The target is a DNA-binding transcriptional regulator of the XRE family, from Anaerocolumna, and the sequence shown may be only one domain of it. Regulators of this family use a helix-turn-helix fold to recognize DNA.

Target sequence: MENRVKHLRKVLNLSQKDFGDVLGLRPNTISSIETGKNTLTEQNIKMICGAFQINENWLRNGTGEMYRKPPEIDELTRVVNEIVKSEDVFAKRFLIAYWNLSKENRTVISDFIDKLANNK

The binder is a nanobody, a single antibody domain that contacts its target mainly through three loops, CDR1, CDR2 and CDR3.

Starting binder sequence: QVQLVESGGGSVQAGGSLRLSCAASGSISEFKSLAWFRQAPGKGREGVAVISVTTQYADAVKGRFTISQDNAKNTLYLQMNSLKPEDTAMYYCAAVPLPGNIKLKHYEKLMKYWGQGTQVTVSS

Predicted structure:
């Protein structure tokens, strides 16, 4: 865990002082964590992961990806799940019909939608 | 290699409005944290606004300034209303491809790409 805290700090290009300032921790506390002299508290783990959008499993165990998924992928997943669970027959039929179109016909529709979005 | 170019600066009387733009050479949607900073003569550079996991503003500009992005135009904006002489500064856009949920004052040291700046001058 201490090696991953140091790795994160170096990827962010922050000194121990600046990294500690972001987290509300003193530089000597950061140094002690990175050398393994102090154990990270549950609060510190959550603060680090929340501040820099880090996966807790990666910080704790080195498992999985370091960074949480991008917000736009999470939004796509949320919207798709809401449509699937909804009673909105039009939305479901639109998604199925759109994806079943030829590539050429999908491009015609997507270009039209992009034009509408840009005119707003 | 990413380039950021600010525009829309100029001189305006107090109470007026300006809209700053920041054009990016790469896709602006790849930057997870986008911000405006400013530096008045003889003073340190300070954060004005950031879009990241949350959107934040400096207390001095809350309610007057609005940060926004337009991914289709690949541009970051700062709408500045009710301008005051103390808003006079060089304004910089900045970006980093990492999201953050930290206080505005800490973003400056995280930013990797910076524009050259655009001057805003507010006369009484």
């Amino acid at each position: 865990m201490e090696n991953r805290v140091k790795h994160l700090r170096k990827v962010l290009n922050l000194s121990q002082k600046d990294f500690g300032d972001v987290l509300g921790l003193r530089p000597n506390t950061i140094s002690s964590i990175e050398t393994g002299k102090n154990t990270l508290t549950e609060q510190n783990i959550k603060m680090i992961c929340g501040a820099f959008q880090i996966n807790e499993n990666w910080l704790r165990n080195g498992t999985g990806e370091m960074y949480r998924k991008p917000p736009e992928i999470d939004e796509l997943t949320r919207v798709v799940n809401e449509i699937v669970k909804s009673e909105d027959v039009f939305a479901k039929r639109f998604l199925i019909a759109y994806w079943n179109l030829s590539k050429e016909n999908r491009t015609v529709i997507s270009d039209f939608i992009d034009k509408l979005a840009n005119n707003k | 290699q990413v380039q950021l170019v600010e525009s829309g600066g100029g001189s305006v009387q107090a109470g007026g409005s300006l809209r700053l733009s920041c054009a990016a050479s790469g896709s602006i949607s790849e930057f997870k944290s986008l911000a405006w900073f400013r530096q008045a003569p003889g003073k340190g550079r300070e954060g004005v606004a950031v879009i990241s996991v949350t959107t934040q503003y400096a207390d001095a500009v809350k309610g007057r300034f609005t940060i926004s992005q337009d991914n289709a135009k690949n541009t970051l904006y700062l709408q500045m209303n009710s301008l005051k002489p103390e808003d006079t500064a060089m304004y910089y856009c900045a970006a980093v491809p990492l999201p953050g949920n930290i206080k505005l004052k800490h973003y400056e040291k995280l930013m990797k790409y910076w524009g050259q700046g655009t001057q805003v001058t507010v006369s009484s």

Residues are numbered sequentially along each chain, not by an antibody scheme. Structures and binding effects alike are computed estimates here, and only experiments could confirm them.

The site on the target combines greasy and acidic surface. Leu12, Val22 and Ala51 lie in helices, with Leu14 and Tyr67 in nearby loops. Asp18 and Asp21 add negative charge, and Gln53 offers a polar but packable side chain.

In the starting model, CDR3 does most of the work. Binder Leu98 rests on target Tyr67, Pro99 on Gln53, Ile102 on Val22 and Ala51, and Leu110 on Leu12 and Leu14. Lys109 forms a salt bridge with Asp18, and His106 hydrogen-bonds to the backbone of Asp21. Asn101 pairs backbone to backbone with Ala51. From CDR2, Val53 also touches Gln53.

Each step below changes the incumbent, the best design so far, and is compared with it.

Step 1: N101Y

The mutation replaces Asn101, in CDR3, with tyrosine. It is far inferior by the score, so the starting design remains the incumbent. Asn101 meets the target through a backbone-to-backbone hydrogen bond with Ala51. With Tyr101 the model gives no dependable placement, so the fate of that bond is unknown. Tyrosine is much larger than asparagine, and its bulk may be hard to fit here.

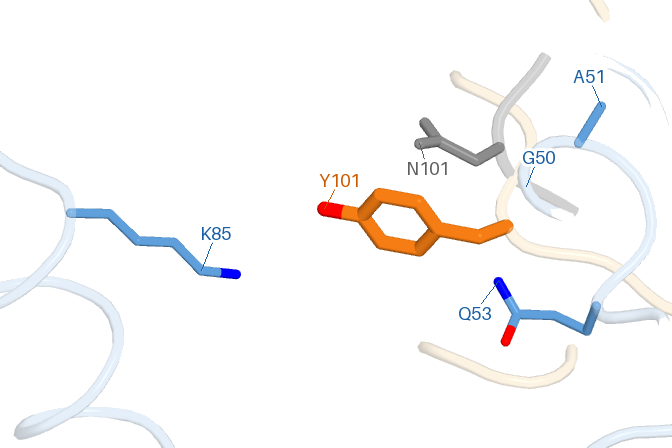
Close-up of N101Y near target residues Gly50, Ala51, Gln53 and Lys85, with the old side chain gray, the new one orange and the target's residues blue. Throughout, dashed lines are the polar contacts of just the one model drawn; a bond that most other predictions lack is treated as absent in the text.

Step 2: N101L

The same position now receives leucine. The variant is predicted to bind more weakly, by a plain margin, and the incumbent stays. Once more the starting contact is the backbone pairing with target Ala51, and once more the variant's pose cannot be trusted. Leucine keeps a backbone able to pair but swaps a polar side chain for a bulkier, greasy one, which may suit this spot less well.

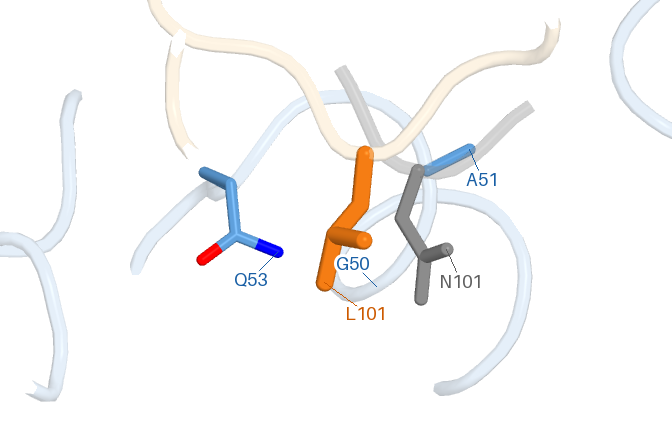
Close-up of N101L beside target residues Gly50, Ala51 and Gln53.

Step 3: H106W + K109R

Two CDR3 residues facing the target's acidic patch change together. The pair comes out behind in the prediction, and the incumbent is kept. Before, His106 packs on Asp21 and Val22 and bonds to the backbone of Asp21, while Lys109 packs on Asp18 and forms a salt bridge with it. Neither new residue is placed reliably. Arginine keeps the positive charge, whereas tryptophan is far bulkier than histidine; that swap may be the costlier one, but this step cannot separate them.

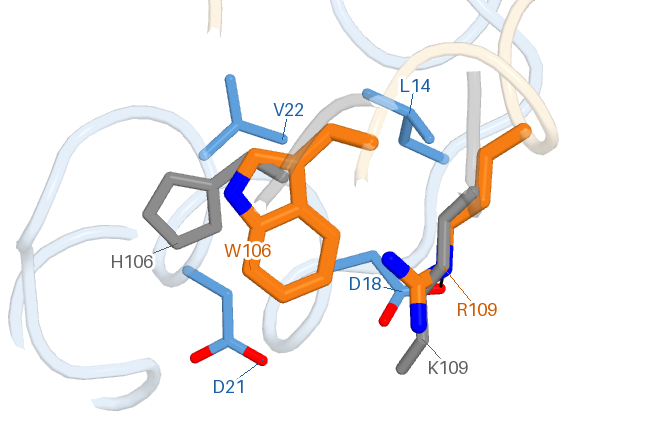
Close-up of H106W and K109R with target residues Leu14, Asp18, Asp21 and Val22.

Step 4: V53G

Here the mutation is in CDR2, where Val53 becomes glycine. Computed binding goes down by a large amount, leaving the incumbent in place. Val53 packs on the target's Gln53, one of the few contacts made outside CDR3. Glycine has no side chain to offer in its place, which probably explains at least part of the drop, though the variant's own pose is uncertain.

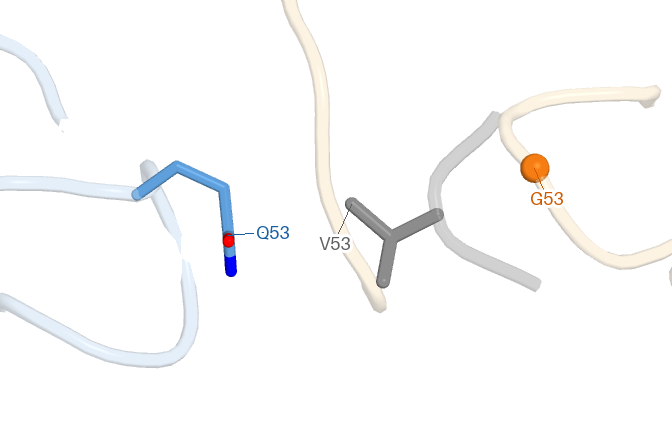
Close-up of V53G at target residue Gln53, with the variant laid onto the earlier design's pose.

Step 5: L98D + P99V

Two neighbors in CDR3 change at once. Together they are computed to be unfavorable, and the incumbent holds. Leu98 had packed on target Tyr67 and Pro99 on Gln53; the variant yields no pose firm enough to show what replaces those contacts. Aspartate puts a negative charge where a greasy side chain met an aromatic ring, a likely penalty. Valine's share remains unknown.

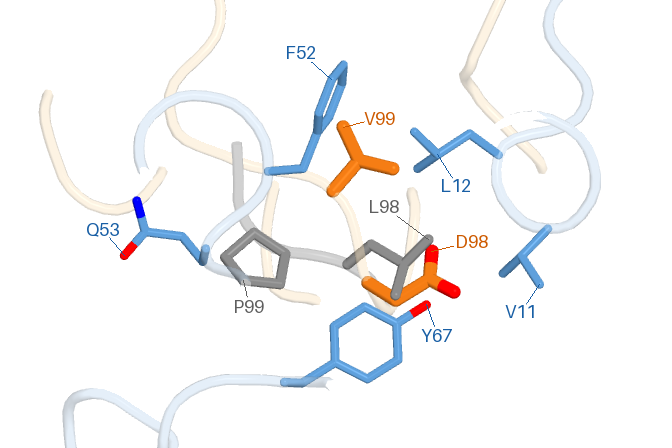
Close-up of L98D and P99V near target residues Val11, Leu12, Phe52, Gln53 and Tyr67, with the variant laid onto the earlier design's pose.

Step 6: V53L + L110R

This step joins a CDR2 mutation to one late in CDR3. The double variant is predicted to bind much more weakly, so nothing is carried forward. Val53 had touched target Gln53, and Leu110 had packed on Leu12 and Leu14. The new arrangement is not modelled with confidence. Placing a charged arginine against two leucines is a plausible cause, but the effect of V53L is not isolated.

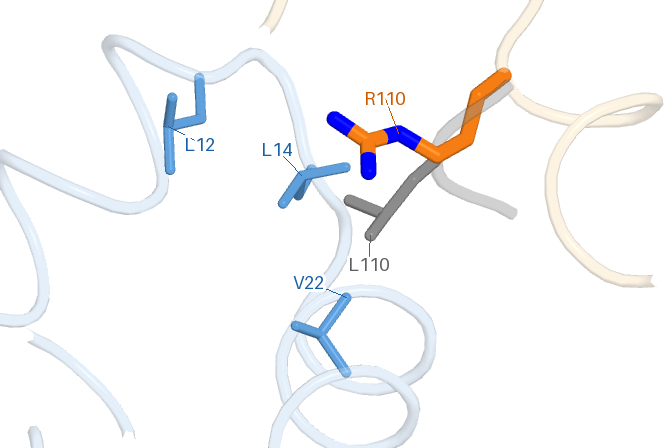
Close-up of L110R near target residues Leu12, Leu14 and Val22.

Step 7: P99L + K109R

Pro99 becomes leucine and Lys109 becomes arginine, both in CDR3. The prediction comes out level with the incumbent, which therefore stays. Leu99 still packs on target Gln53, as proline did. Arg109 keeps the salt bridge and packing with Asp18 and adds contact with Leu14, but His106 loses its hydrogen bond to the backbone of Asp21. Like charge replaces like at position 109, which fits the small net change.

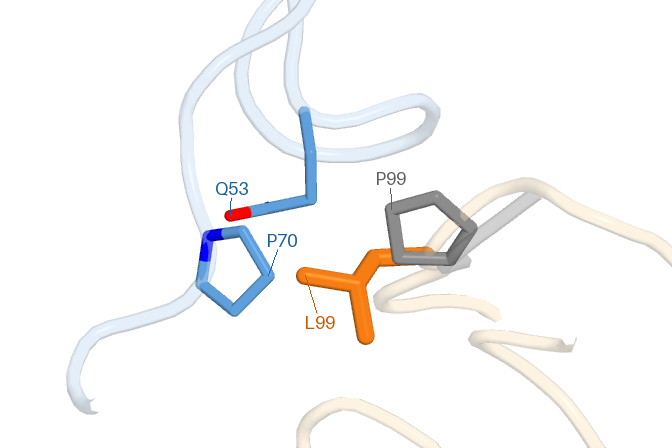
Close-up of P99L with target residues Gln53 and Pro70.

Step 8: P97T + P99Y

Two prolines in CDR3 are replaced, one by threonine and one by tyrosine. The pair is superior by the score and becomes the new incumbent. Position 97 has no steady target contact before or after. Tyr99 keeps the packing on Gln53 and extends it to Pro70, as a larger aromatic side chain plausibly can. Elsewhere, Lys112 gains a hydrogen bond to the backbone of Leu12, while His106 loses its bond to that of Asp21. Credit cannot yet be divided between the two mutations.

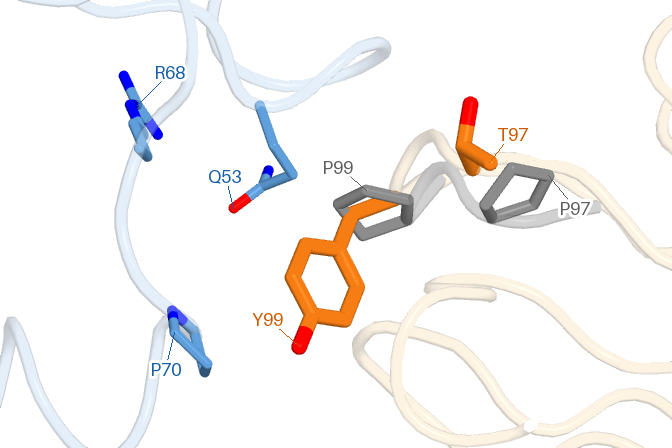
Close-up of P97T and P99Y with target residues Gln53, Arg68 and Pro70.

Step 9: V96Q

Val96, near the start of CDR3, becomes glutamine. The variant comes out behind in the prediction, and the step 8 design stays the incumbent. Neither side chain has a steady contact with the target, so any effect must be indirect. In the model, Leu110 loses its packing on Leu14, and Lys112 loses its bond to the backbone of Leu12. Swapping a greasy residue for a polar one may disturb the loop itself, though the contacts do not prove it.

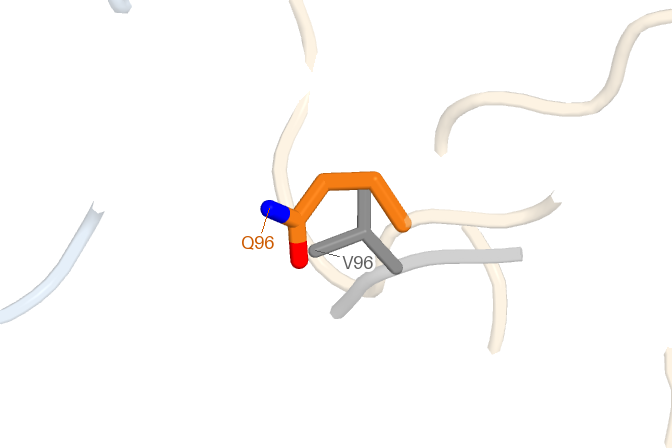
Close-up of V96Q, with no target residue close enough to be drawn.

Step 10: L110F

At position 110, leucine gives way to phenylalanine. Computed binding goes down plainly, and the incumbent is retained. Leu110 packs on both Leu12 and Leu14 of the target; Phe110 keeps only Leu12. The hydrogen bond from Lys112 to the backbone of Leu12 also disappears. The new side chain is still greasy, so the difference may lie in its size and shape.

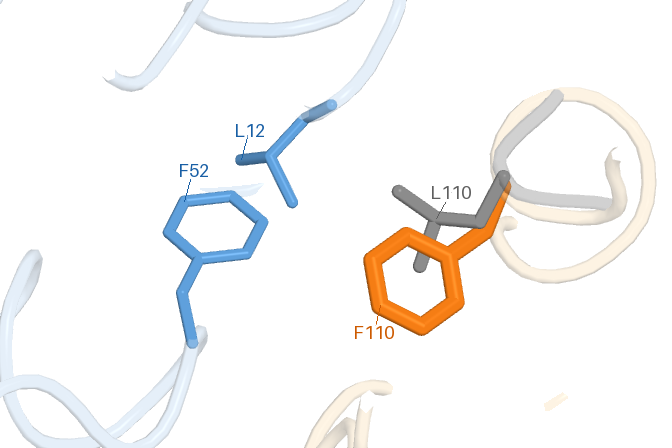
Close-up of L110F with target residues Leu12 and Phe52, with the old binder laid onto the new pose.

Step 11: L98V + I102Q

Both mutations alter greasy CDR3 residues. The combination is computed to be highly unfavorable and is not carried forward. Leu98 had rested on target Tyr67, and Ile102 on Val22 and Ala51. No trustworthy pose shows where the replacements go. Polar glutamine is a poor match for the greasy surface under Ile102, and valine is shorter than leucine; either could contribute.

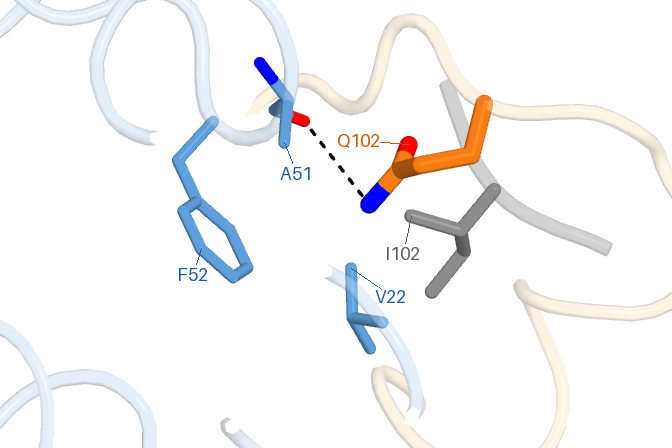
Close-up of I102Q near target residues Val22, Ala51 and Phe52.

Step 12: L98F + N101I

Leu98 becomes phenylalanine and Asn101 becomes isoleucine. The pair is inferior by the score, so the incumbent survives. Phe98 moves from Tyr67 to Leu12 and Phe52. Ile101 keeps the backbone bond with Ala51 and adds packing on Gln53, and Ile102 gains Phe52. Leu110, however, loses Leu12. The contact list grows in places while the prediction worsens, so these contacts alone do not settle the cause.

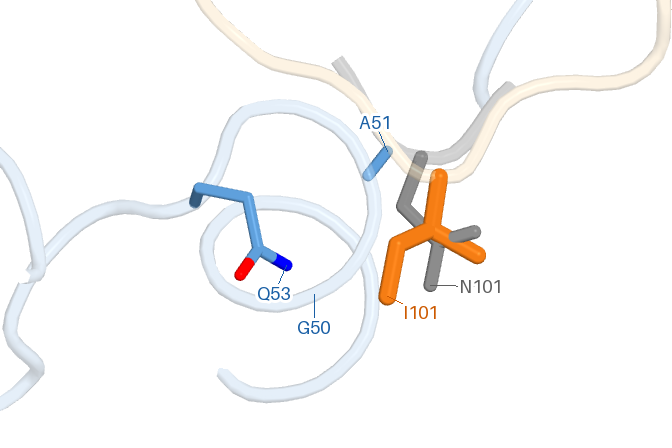
Close-up of N101I with target residues Gly50, Ala51 and Gln53.

Step 13: K32R

This mutation lies in CDR1, where Lys32 becomes arginine. It is predicted to bind more tightly, by a plain margin, and is now the incumbent. Lys32 has no steady target contact, whereas Arg32 packs on Pro70. The charge is unchanged, so arginine's larger side chain is the likelier advantage. CDR3 shifts too: Leu98 exchanges Tyr67 for Phe52, Ile102 gains Phe52, Tyr99 loses Gln53, and Lys112 loses its bond to Leu12.

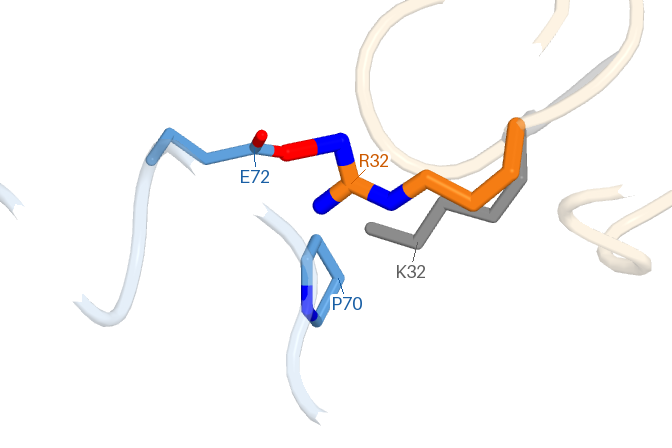
Close-up of K32R with target residues Pro70 and Glu72, with the old binder laid onto the new pose.

Step 14: Y99P

Tyr99 returns to proline, while Thr97 and Arg32 remain. The variant comes out behind in the prediction and the incumbent stands. Tyr99 had packed on target Pro71; Pro99 packs on Gln53 instead. Leu98 goes back to Tyr67, giving up Leu12 and Phe52, and Ile102 also loses Phe52. This isolates position 99: in this background tyrosine is favored over proline, perhaps because it offers more aromatic surface.

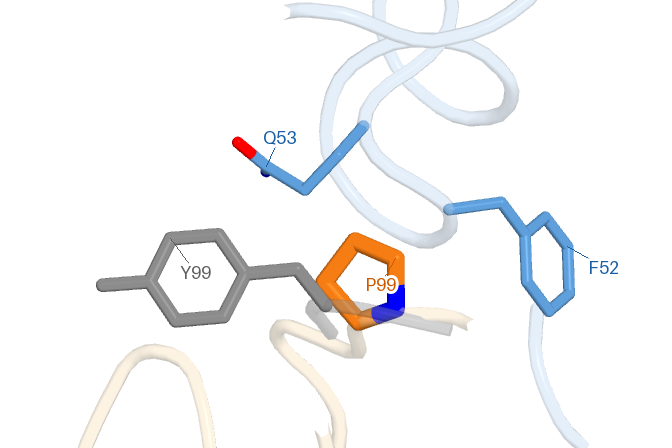
Close-up of Y99P with target residues Phe52 and Gln53, with the old binder laid onto the new pose.

Step 15: L98S

Position 98 changes alone, from leucine to serine. Computed binding falls far, and the incumbent is unchanged. Leu98 packs on target Leu12 and Phe52 in this design; the variant's pose is too uncertain to list replacements. Serine is small and polar, so it probably cannot supply the greasy contact that leucine gives.

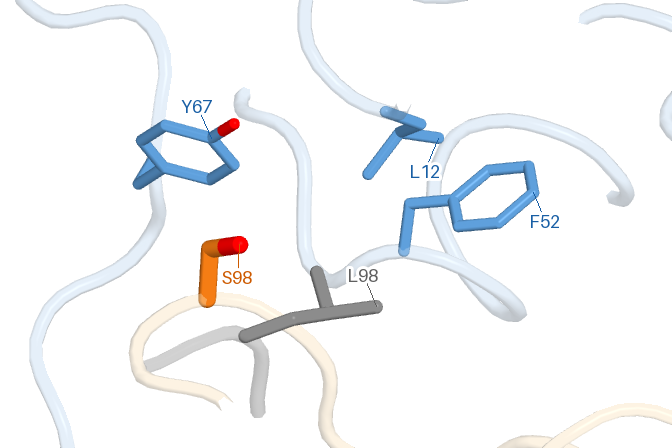
Close-up of L98S near target residues Leu12, Phe52 and Tyr67, with the variant laid onto the earlier design's pose.

Step 16: I102K

Ile102, in the middle of CDR3, becomes lysine. By the score the variant is far inferior, and the incumbent remains. Ile102 packs on Val22, Ala51 and Phe52 of the target, an entirely greasy setting. No reliable pose emerges for Lys102. Burying a positive charge against such a surface is likely to be costly.

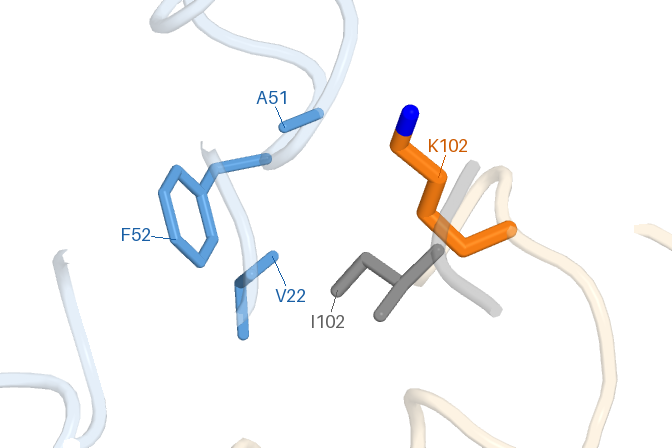
Close-up of I102K near target residues Val22, Ala51 and Phe52.

Step 17: G100F

Gly100, in CDR3, becomes phenylalanine. The mutation is computed to be favorable, plainly so, and the variant takes over as incumbent. Glycine only grazes target Ala51, while Phe100 packs on Leu12 and Phe52. Its neighbors rearrange: Leu98 leaves those same two residues for Tyr67, and Tyr99 trades Pro71 for Gln53. A large aromatic side chain probably gains by covering greasy surface that glycine cannot.

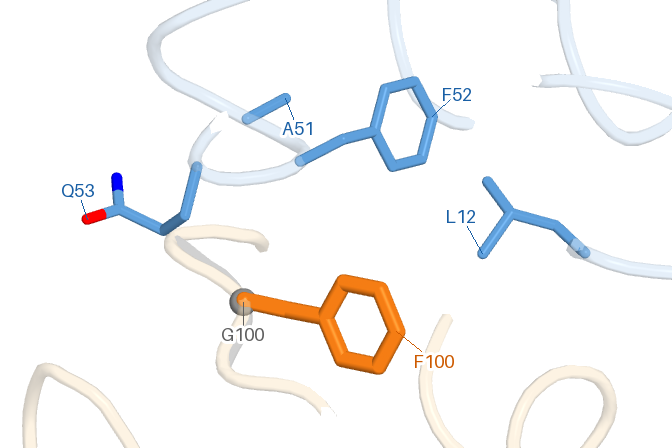
Close-up of G100F with target residues Leu12, Ala51, Phe52 and Gln53.

Step 18: I102S

Position 102 now receives serine. The variant is predicted to bind more weakly, by a plain margin, and the incumbent is kept. Ile102 had packed on target Val22 and Ala51; Ser102 makes only slight contact with Val22. Leu110 also loses Leu12, although His106 gains a hydrogen bond to the backbone of Asp21. A small polar side chain likely fills this greasy spot poorly.

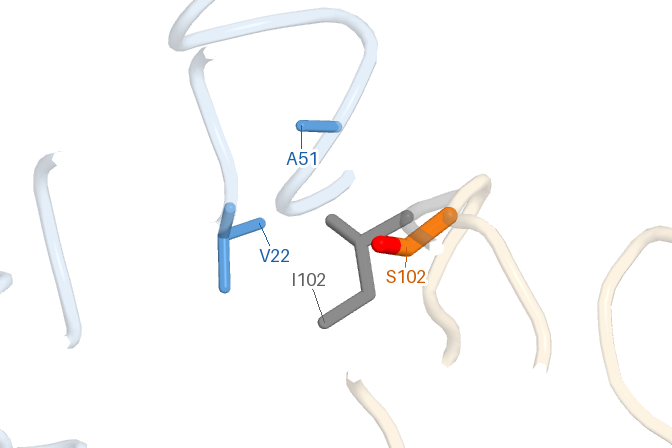
Close-up of I102S with target residues Val22 and Ala51.

The final design

The best design overall is the one from step 17, carrying K32R, P97T, P99Y and G100F. It is far superior to the start by the score, and its interface is modelled with confidence.

Final binder sequence: QVQLVESGGGSVQAGGSLRLSCAASGSISEFRSLAWFRQAPGKGREGVAVISVTTQYADAVKGRFTISQDNAKNTLYLQMNSLKPEDTAMYYCAAVTLYFNIKLKHYEKLMKYWGQGTQVTVSS

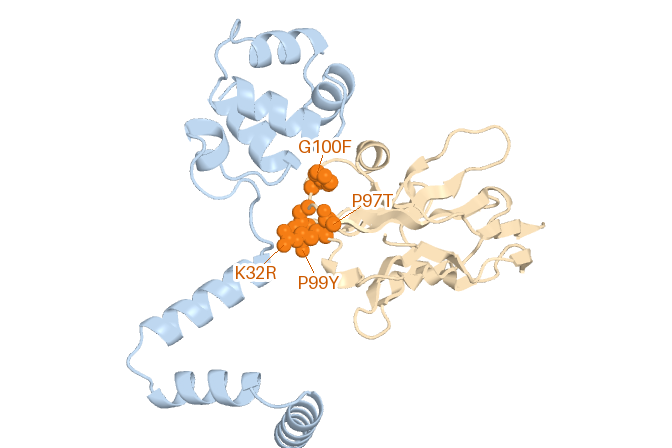
The whole final complex, with the target pale blue, the binder pale orange and the side chains that differ from the start shown as orange spheres.

What this target wants from a binder

The predictions favor a greasy core in CDR3. Position 102 wants isoleucine against Val22 and Ala51: lysine and serine each lose ground alone, and glutamine fails in a pair. Position 98 favors leucine; serine is much worse alone, while aspartate, valine and phenylalanine were tried only in losing pairs. At 110, leucine suits Leu12 and Leu14 better than phenylalanine does, and arginine appears only in a losing pair.

Around that core, aromatic surface helps. Phe100 covers Leu12 and Phe52, and Tyr99 reaches Gln53 and Pro70, with a hydrogen bond to Glu72 in the final model. Arg32 adds contact with Pro70 from CDR1. In CDR2, Val53 should keep a side chain, since glycine is far worse; leucine there is not tested alone.

Facing Asp18, a positive charge at position 109 is sensible: lysine makes the salt bridge, and arginine preserves it in a pair that breaks even. His106 beside Asp21 is best left alone, though its tryptophan variant was never isolated. Asn101 is also worth keeping, since tyrosine and leucine lose alone and isoleucine loses in a pair, even with the backbone bond intact.

What to avoid, then, is polar or charged side chains against the greasy patch, and extra bulk at position 101. Val96 shows that a residue without target contact can still matter, while the separate value of Thr97 remains unknown.